Antibody substitutions against a HicB-like antitoxin

The target is a HicB-like antitoxin of toxin-antitoxin system domain-containing protein, or one domain of it: MRFTAVITKEGKWYIAHCVELGVVSQGRTIEEAQANLKEAVELYIESFGREDLPESSCEVILYPFEVAI

The starting binder is an antibody Fv: VH: QVQLKESGPGLVAPSQSLSITCTVSGFSLSDYSMNWVRQPPEKGLEWLGMILSDGYTTYNSALKSRLSITKDNSKSQVFLKMNSLQTDDTARYYCAMSSGGGTLDYWGQGTLVTVSA VL: NIMMTQSPSSLAVSAGEKVTMSCKSSQSLGKKDSLSSNIAWYQQKPGQSPKLLIYWASDRYSGVPDRFTGSGSGTDFTLTINSVQTEDLAVYYCHQTLFPYTFGGGTKLEIK

In silico complex, binder last:
């Protein structure tokens, strides 16, 4: 099953949260934040089961664009 | 210099709602996460929830149906709302700032909330 | 939820003694070979807010004396105070940051 991470920088750290689930993790690198989020999502699913999961996730795209202001 | 201060109602009747304001200075709420933690008298710490720098919120699963965390970046304020209070919700409520890494780097003094008929 | 179990719940020692306290998680807080783990330690002196001591299992926060040492990995973590000072009278909490956040029940340190 596919999940989407949104990763932001807070100070010297990267904070990752799962769009589809209420799960948050952190790391000193993007890779570490993603890896920790994956572990947390796996734990979440083990703890609460599959009943709250979407049948299939919508594809989420974060597309940056610029506007002159 | 980072400072945090909680302001709450003190005394609340059972079944009512709680609102607490955390006012911060020395950093921008657009750059750091904020957390709420409570501590019942003579007991340990309980994490309630957090609001990330981008506004995403997540909560303690046992309490999430009763909790709401919001913020106003321009006023440097974070808000905790908790519904349906009972006497076992009596605690000192803290806000805490994370400078990253999931740790609670700076804490306010906390505000005591007593739930009593 | 990840359960955090601290032991002992309390202890009393004389100043200058070495103290070790334990924090165990119900699940691994990082890979066995990881240089870091998702755990922090806090000190709460009587009447005060908690203060961060150790993060990522073993890294001392700014201004924390060298006598405080964190160690451990996986599910087993320890906080050691090599030569306890009278000002170390406090309750010590561990805190896991994997998800959801949870605190241990605390270890109360008293000075004889």
């Amino acid at each position: 099953m596919r999940f989407t991470a949104v990763i932001t920088k807070e100070g010297k750290w990267y904070i990752a949260h799962c769009v589809e689930l209420g799960v948050v993790s952190q790391g000193r690198t993007i890779e570490e934040a993603q890896a920790n989020l994956k572990e947390a999502v796996e734990l979440y699913i083990e703890s609460f089961g599959r009943e709250d999961l979407p049948e299939s996730s919508c594809e989420v795209i974060l597309y940056p664009f610029e506007v002159a202001i | 210099q980072v400072q945090l201060k909680e302001s709450g109602p003190g005394l609340v009747a059972p079944s009512q709602s709680l609102s607490i304001t955390c006012t911060v200075s020395g950093f921008s709420l657009s750059d750091y996460s904020m957390n709420w933690v409570r501590q019942p008298p003579e007991k340990g710490l309980e994490w309630l929830g957090m609001i990330l720098s981008d506004g995403y919120t997540t909560y303690n699963s046992a309490l999430k149906s009763r909790l709401s965390i919001t913020k106003d970046n321009s006023k440097s304020q974070v808000f905790l709302k908790m519904n349906s209070l009972q006497t076992d919700d009596t605690a000192r409520y803290y806000c805490a700032m994370s400078s990253g890494g999931g740790t609670l780097d700076y804490w306010g003094q906390g505000t005591l909330v007593t739930v009593s008929a | 939820n990840i359960m955090m179990t601290q032991s002992p719940s309390s202890l009393a020692v004389s100043a200058g003694e070495k103290v070790t306290m334990s924090c165990k998680s119900s699940q691994s807080l990082g890979k066995k070979d990881s240089l870091s783990s998702n755990i922090a330690w806090y000190q709460q002196k009587p009447g005060q807010s908690p203060k961060l001591l150790i993060y990522w299992a073993s890294d001392r926060y700014s201004g924390v004396p060298d006598r405080f040492t964190g160690s451990g990995s996986g599910t087993d973590f320890t906080l050691t105070i090599n030569s306890v000072q009278t000002e170390d009278l406090a309750v010590y909490y561990c805190h896991q940051t994997l998800f959801p956040y949870t605190f241990g029940g605390g270890t109360k340190l008293e000075i004889k």

Binder residues are marked HC (heavy chain) or LC (light chain), numbered sequentially along each chain. Unmarked residues belong to the target. The site spans strands and helices. Initially, the HC loops meet strand residues around Glu10, Ile15, His17 and Val24, while the LC reaches Trp13 and the helical residues Ala40 and Tyr44. All structures and binding effects here are computed, not measured. Each mutant is made from and compared with the reference, the best design so far.

Q: What do HC Asp54Pro and HC Ser99Thr do?

A: They are predicted to weaken binding. HC Asp54 rests against Thr8, which proline only grazes, and HC Tyr56 loses its hydrogen bond to the Leu21 backbone. HC position 99 makes only faint contact either way. Proline's rigid backbone may distort CDR-H2.

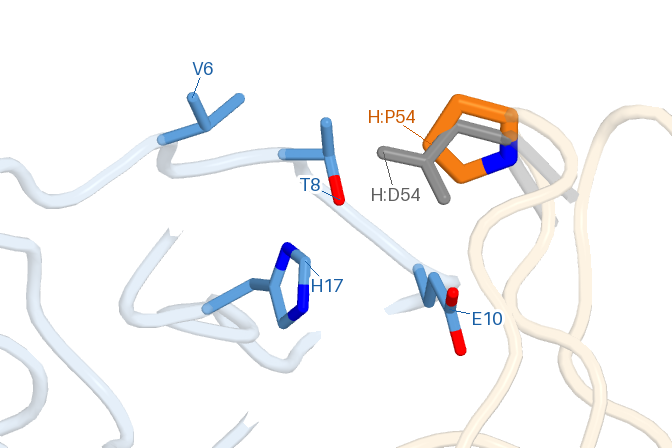
HC Asp54Pro is shown near Thr8, Glu10 and His17, with the old side chain gray, the new one orange and target residues blue. In every panel, a dashed line is a polar contact in that particular model; the text follows the consensus of the predictions, so the two can differ.

Q: How does the mutant with HC Leu52His and HC Gly100Leu fare?

A: Predicted binding is weaker. HC Leu52 lies across Ile15, His17 and Val24, whereas histidine keeps only Val24, perhaps because a polar ring suits this largely nonpolar patch less well. HC Leu100 merely brushes Trp13.

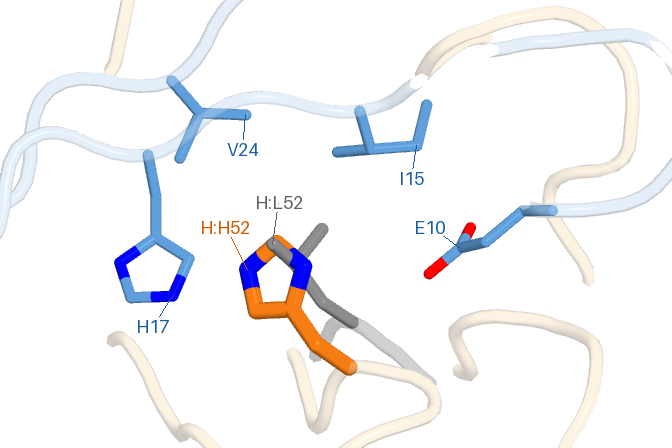
HC Leu52His is shown with Ile15, His17 and Val24.

Q: What follows from HC Asp31Glu with HC Ser33Asp?

A: The pair is computed to be strongly unfavorable, and the mutant cannot be placed reliably on the target. HC Asp31 is peripheral, but HC Ser33 hydrogen-bonds to Glu10 through both backbone and side chain. Aspartate would replace a hydroxyl donor with a negative charge, plausibly repelling that glutamate.

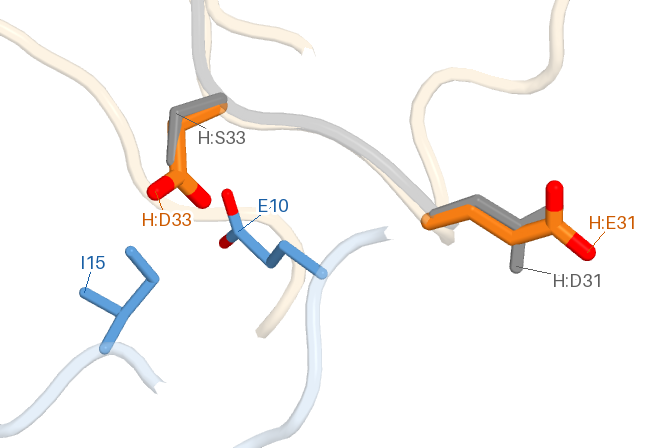
HC Ser33Asp and HC Asp31Glu are overlaid on the reference pose near Glu10 and Ile15.

Q: What is the effect of HC Leu52Gly and HC Thr58Ala?

A: Predicted binding weakens. Glycine has no side chain to cover Ile15, His17 and Val24, and LC Phe99 loses Tyr44. HC Ala58 picks up Val24 and new contacts appear along the helix, but these apparently do not compensate.

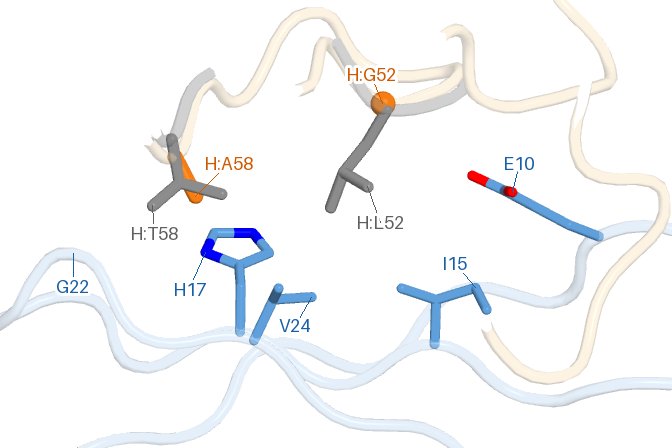
HC Leu52Gly and HC Thr58Ala appear beside Ile15, His17, Gly22 and Val24.

Q: How do HC Ser53Thr and HC Tyr56Arg affect binding?

A: They are predicted to weaken it greatly, leaving no dependable bound structure. In the reference, HC Ser53 hydrogen-bonds to Glu10, while HC Tyr56 lies against His17 and bonds to the Leu21 backbone. Threonine's extra methyl may crowd Glu10, or arginine may replace the aromatic ring poorly.

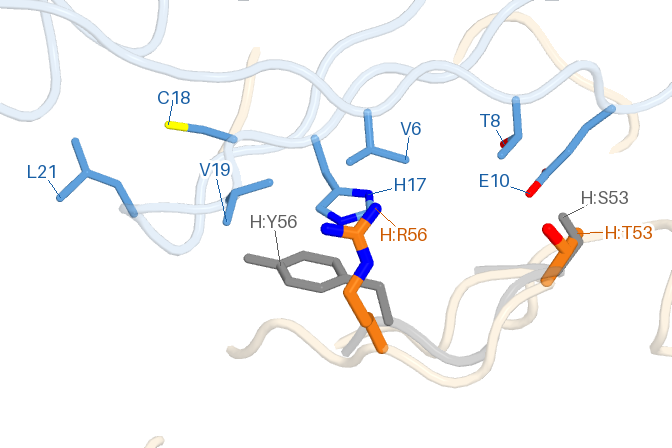
HC Tyr56Arg and HC Ser53Thr are overlaid on the reference pose near Glu10, His17 and Leu21.

Q: What happens with HC Tyr56Val and HC Gly101Ser?

A: This mutant is computed to be unfavorable. Valine still meets His17 but has no hydroxyl to offer Leu21, and HC Asp54 slips off Thr8. The new contact between HC Ser101 and Trp13 seems insufficient to offset the looser CDR-H2 fit.

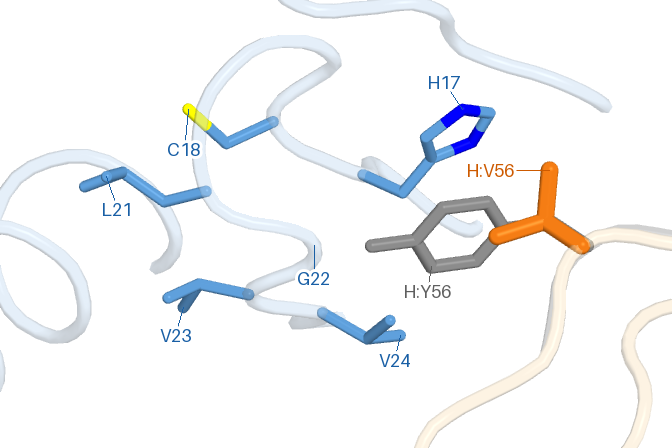
HC Tyr56Val is shown near His17, Leu21 and Val24.

Q: What about HC Tyr56Gly with HC Thr58Phe?

A: Binding is predicted to be weaker. HC Phe58 covers His17, Gly22 and Val24, more than threonine reaches, but HC Gly56 has no lasting contact and LC Phe99 leaves Tyr44. A ring two positions along does not appear to stand in for the tyrosine.

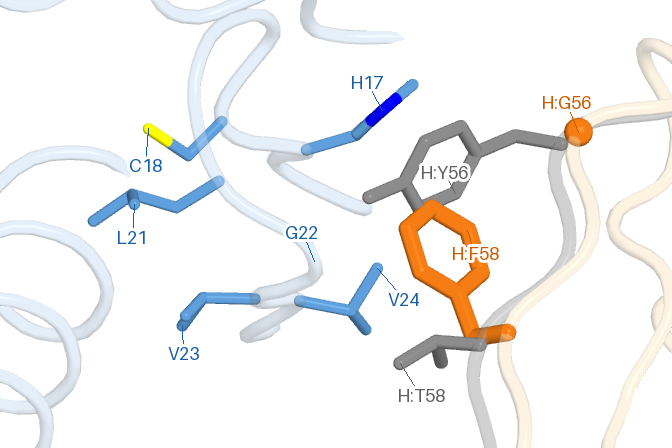
HC Thr58Phe and HC Tyr56Gly appear with His17, Leu21, Gly22 and Val24.

Q: What do HC Gly100Tyr, HC Leu104Pro and LC Gln27Phe do together?

A: They are predicted to strengthen binding, and this mutant becomes the reference. LC Gln27 has no stable partner, whereas phenylalanine settles against Ser47 and Phe48, plausibly burying nonpolar helix surface. HC Tyr100 only grazes Trp13, and HC position 104 stays off the target. The phenylalanine is the most visible change, but its contribution is not isolated.

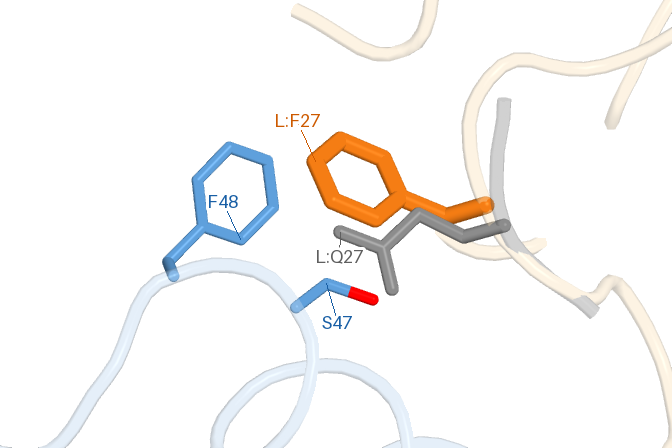
LC Gln27Phe is shown beside Ser47 and Phe48, with the old binder overlaid on the new pose.

Q: How does the mutant with HC Leu52Pro, HC Ser53Arg and LC Phe27Arg compare?

A: Predicted binding is much weaker. Proline gives up the leucine's packing on Ile15, His17 and Val24. HC Arg53 reaches the Lys9 backbone but loses the side-chain hydrogen bond to Glu10, and HC Tyr32 leaves Glu10 and Gly11. LC Arg27 trades Ser47 and Phe48 for Leu43 and a salt bridge with Glu46. The losses on the strands probably dominate.

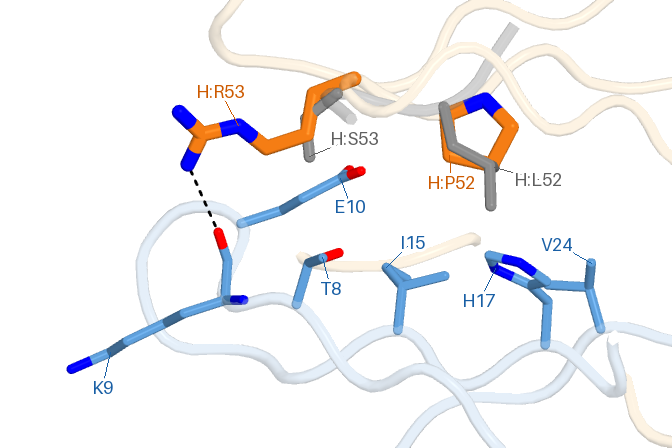
HC Ser53Arg and HC Leu52Pro appear near Lys9, Glu10, Ile15, His17 and Val24.

Q: What results from HC Asp54Thr, LC Ser34Ala and LC Ser36Asp?

A: The combination is computed to be unfavorable. In this reference, HC Asp54 hydrogen-bonds to His17 and LC Ser34 to Glu39. Their replacements touch Thr8 and Glu39, respectively, but make neither bond, which may be costly. LC Asp36 loses a faint contact with Asn36 and adds negative charge to a loop facing an acidic helix.

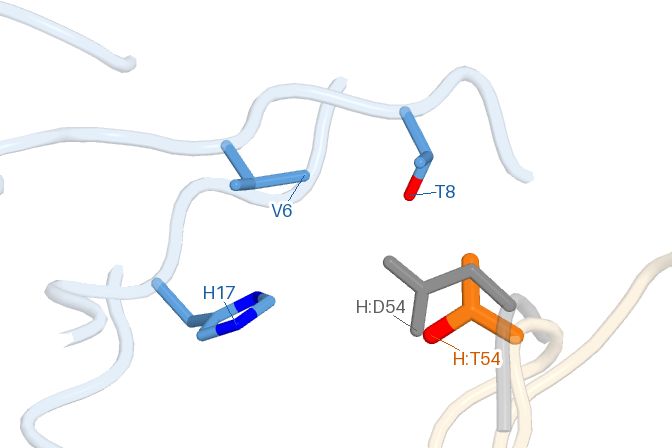
HC Asp54Thr is shown with Val6, Thr8 and His17.

Q: What is expected from HC Asp31Ser, HC Ser53Tyr and HC Tyr56Ile?

A: Predicted binding is far weaker, with no trustworthy placement of the mutant. A bulky tyrosine may not fit where HC Ser53 bonds to Glu10. Isoleucine also removes the ring lying against His17, while HC Asp31 has little contact to lose.

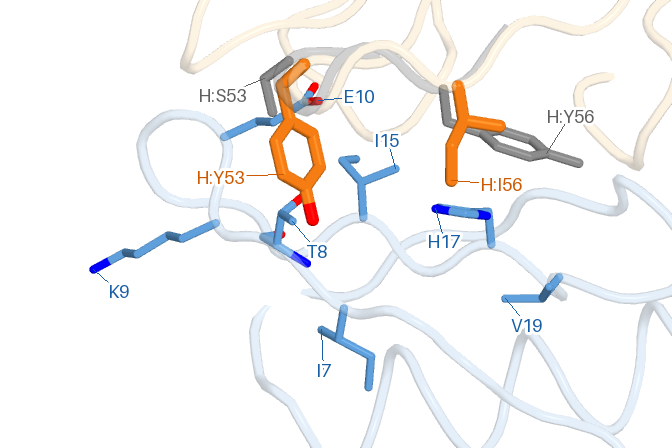
HC Ser53Tyr and HC Tyr56Ile are overlaid on the reference pose near Thr8, Glu10, Ile15 and His17.

Q: How do HC Ser33Thr and LC Asn38Arg fare?

A: They are computed to be favorable, and both enter the reference. Threonine retains a hydroxyl and preserves serine's hydrogen bonds to Glu10. LC Asn38 has no persistent contact, but the longer arginine forms a salt bridge with Glu39 and hydrogen-bonds to Ser25 and the Asn36 backbone. Its reach and positive charge likely help, although neither substitution is tested alone.

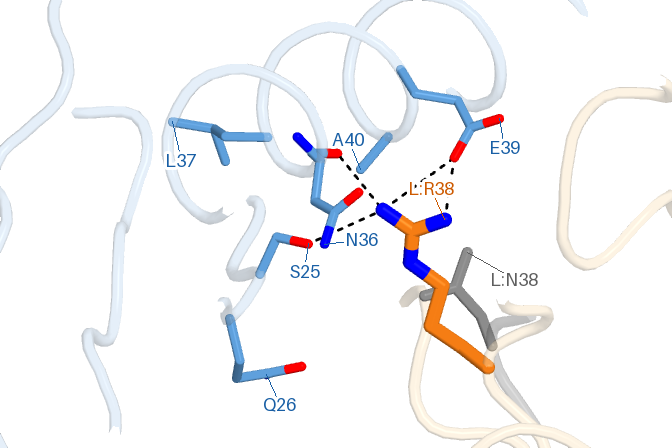
LC Asn38Arg appears with Ser25, Asn36 and Glu39.

Q: What do LC Ser34Phe and LC Phe99Trp do?

A: Predicted binding is about the same, so the reference stays. LC Ser34 now only skims Glu39, while phenylalanine presses against Glu39 and Leu43. LC Trp99 covers Leu43, Tyr44 and Phe48, just as LC Phe99 does. LC Tyr101 gains a hydrogen bond to Gln26, but LC Lys31 loses its bond to Glu39 and salt bridge with Glu42, so the changes may cancel.

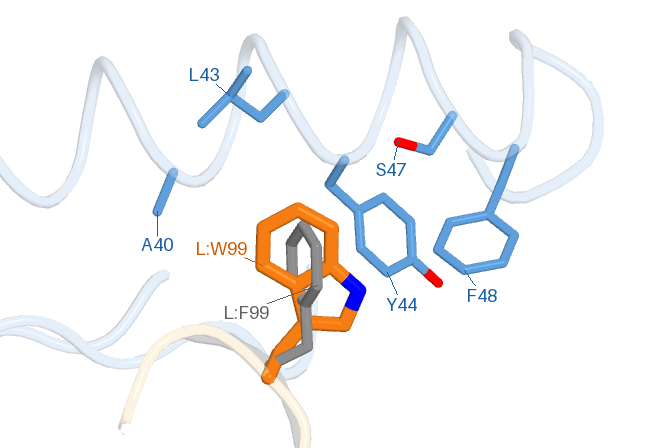
LC Phe99Trp is shown beside Leu43, Tyr44 and Phe48.

Q: What happens with HC Ser53Tyr, LC Leu29Ile and LC Gly30His?

A: They are predicted to weaken binding sharply, and no reliable complex emerges. The original LC residues only brush the helix near Leu43. Every mutant replacing HC Ser53 fares very poorly, suggesting a need for a small hydroxyl side chain beside Glu10, though each carries other substitutions too.

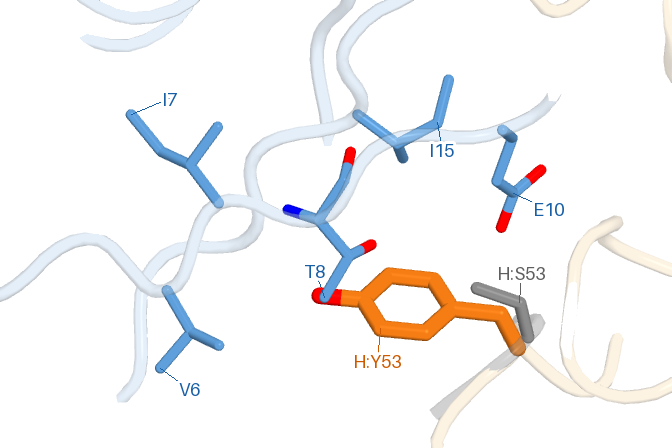
HC Ser53Tyr is overlaid on the reference pose near Thr8, Glu10 and Ile15.

Q: What is the effect of HC Gly102Thr with LC Ser28Thr?

A: Predicted binding is stronger, and the pair is carried forward. Where glycine scarcely reaches Ile15 and Gln26, HC Thr102 nestles against Ile15 and hydrogen-bonds to Gln26 through backbone and side chain. Its methyl and hydroxyl seem well matched to this mixed surface. LC position 28 grazes Leu43 either way. Elsewhere, HC Tyr56 gains Val24 and recovers a lapsed bond to Leu21, while LC Lys31 loses its salt bridge.

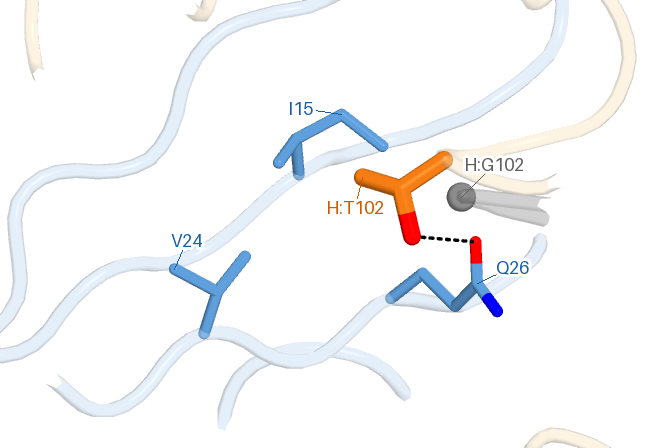
HC Gly102Thr appears with Ile15, Val24 and Gln26.

Q: How does the mutant with HC Asp31Gln, HC Thr58Lys and LC Tyr55Ile compare?

A: It is computed to be roughly neutral and is not kept. HC position 31 remains peripheral. HC Lys58 turns a faint contact with Gly22 into a hydrogen bond to its backbone, and LC Lys31 regains Glu42. Against this, LC Ile55 loses the tyrosine's contact with Trp13, and the CDR-H2 hydrogen bonds to His17 and Leu21 disappear. Those bonds thus seem dispensable when other contacts compensate.

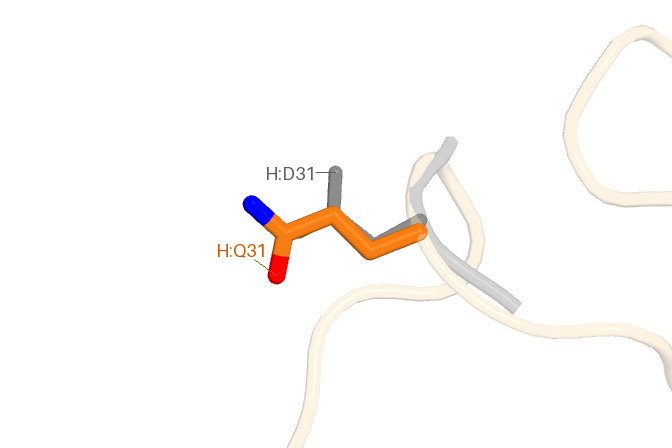
HC Asp31Gln is shown with no target residue close enough to draw.

The best design overall carries HC Ser33Thr, HC Gly100Tyr, HC Gly102Thr, HC Leu104Pro, LC Gln27Phe, LC Ser28Thr and LC Asn38Arg. Its interface is modelled with confidence, and its predicted binding is much stronger than at the start.

Its sequence is: VH: QVQLKESGPGLVAPSQSLSITCTVSGFSLSDYTMNWVRQPPEKGLEWLGMILSDGYTTYNSALKSRLSITKDNSKSQVFLKMNSLQTDDTARYYCAMSSYGTTPDYWGQGTLVTVSA VL: NIMMTQSPSSLAVSAGEKVTMSCKSSFTLGKKDSLSSRIAWYQQKPGQSPKLLIYWASDRYSGVPDRFTGSGSGTDFTLTINSVQTEDLAVYYCHQTLFPYTFGGGTKLEIK

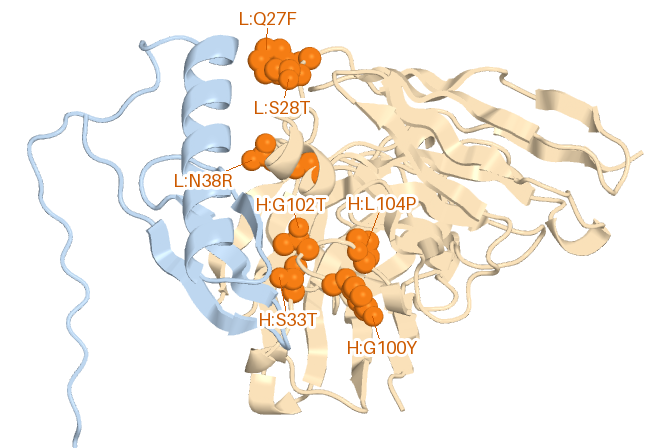
The whole complex is shown with the target pale blue, the binder pale orange and side chains that differ from the start as orange spheres.

On the target's strands, the predictions favor small hydroxyl side chains around Glu10: serine or threonine at HC 33 and serine at HC 53. They also favor leucine at HC 52 across Ile15, His17 and Val24, aspartate at HC 54 and tyrosine at HC 56 beside His17, and threonine at HC 102 between Ile15 and Gln26. On the helical side, they favor a long, positive side chain at LC 38 near Glu39, and aromatic rings at LC 27 and LC 99 over the surface from Leu43 to Phe48.

The predictions argue against negative charge or bulk close to Glu10, proline at HC 52 or HC 54, and giving up HC Leu52 or HC Tyr56 for contacts elsewhere. Because the substitutions come in groups, each single-position preference remains an inference.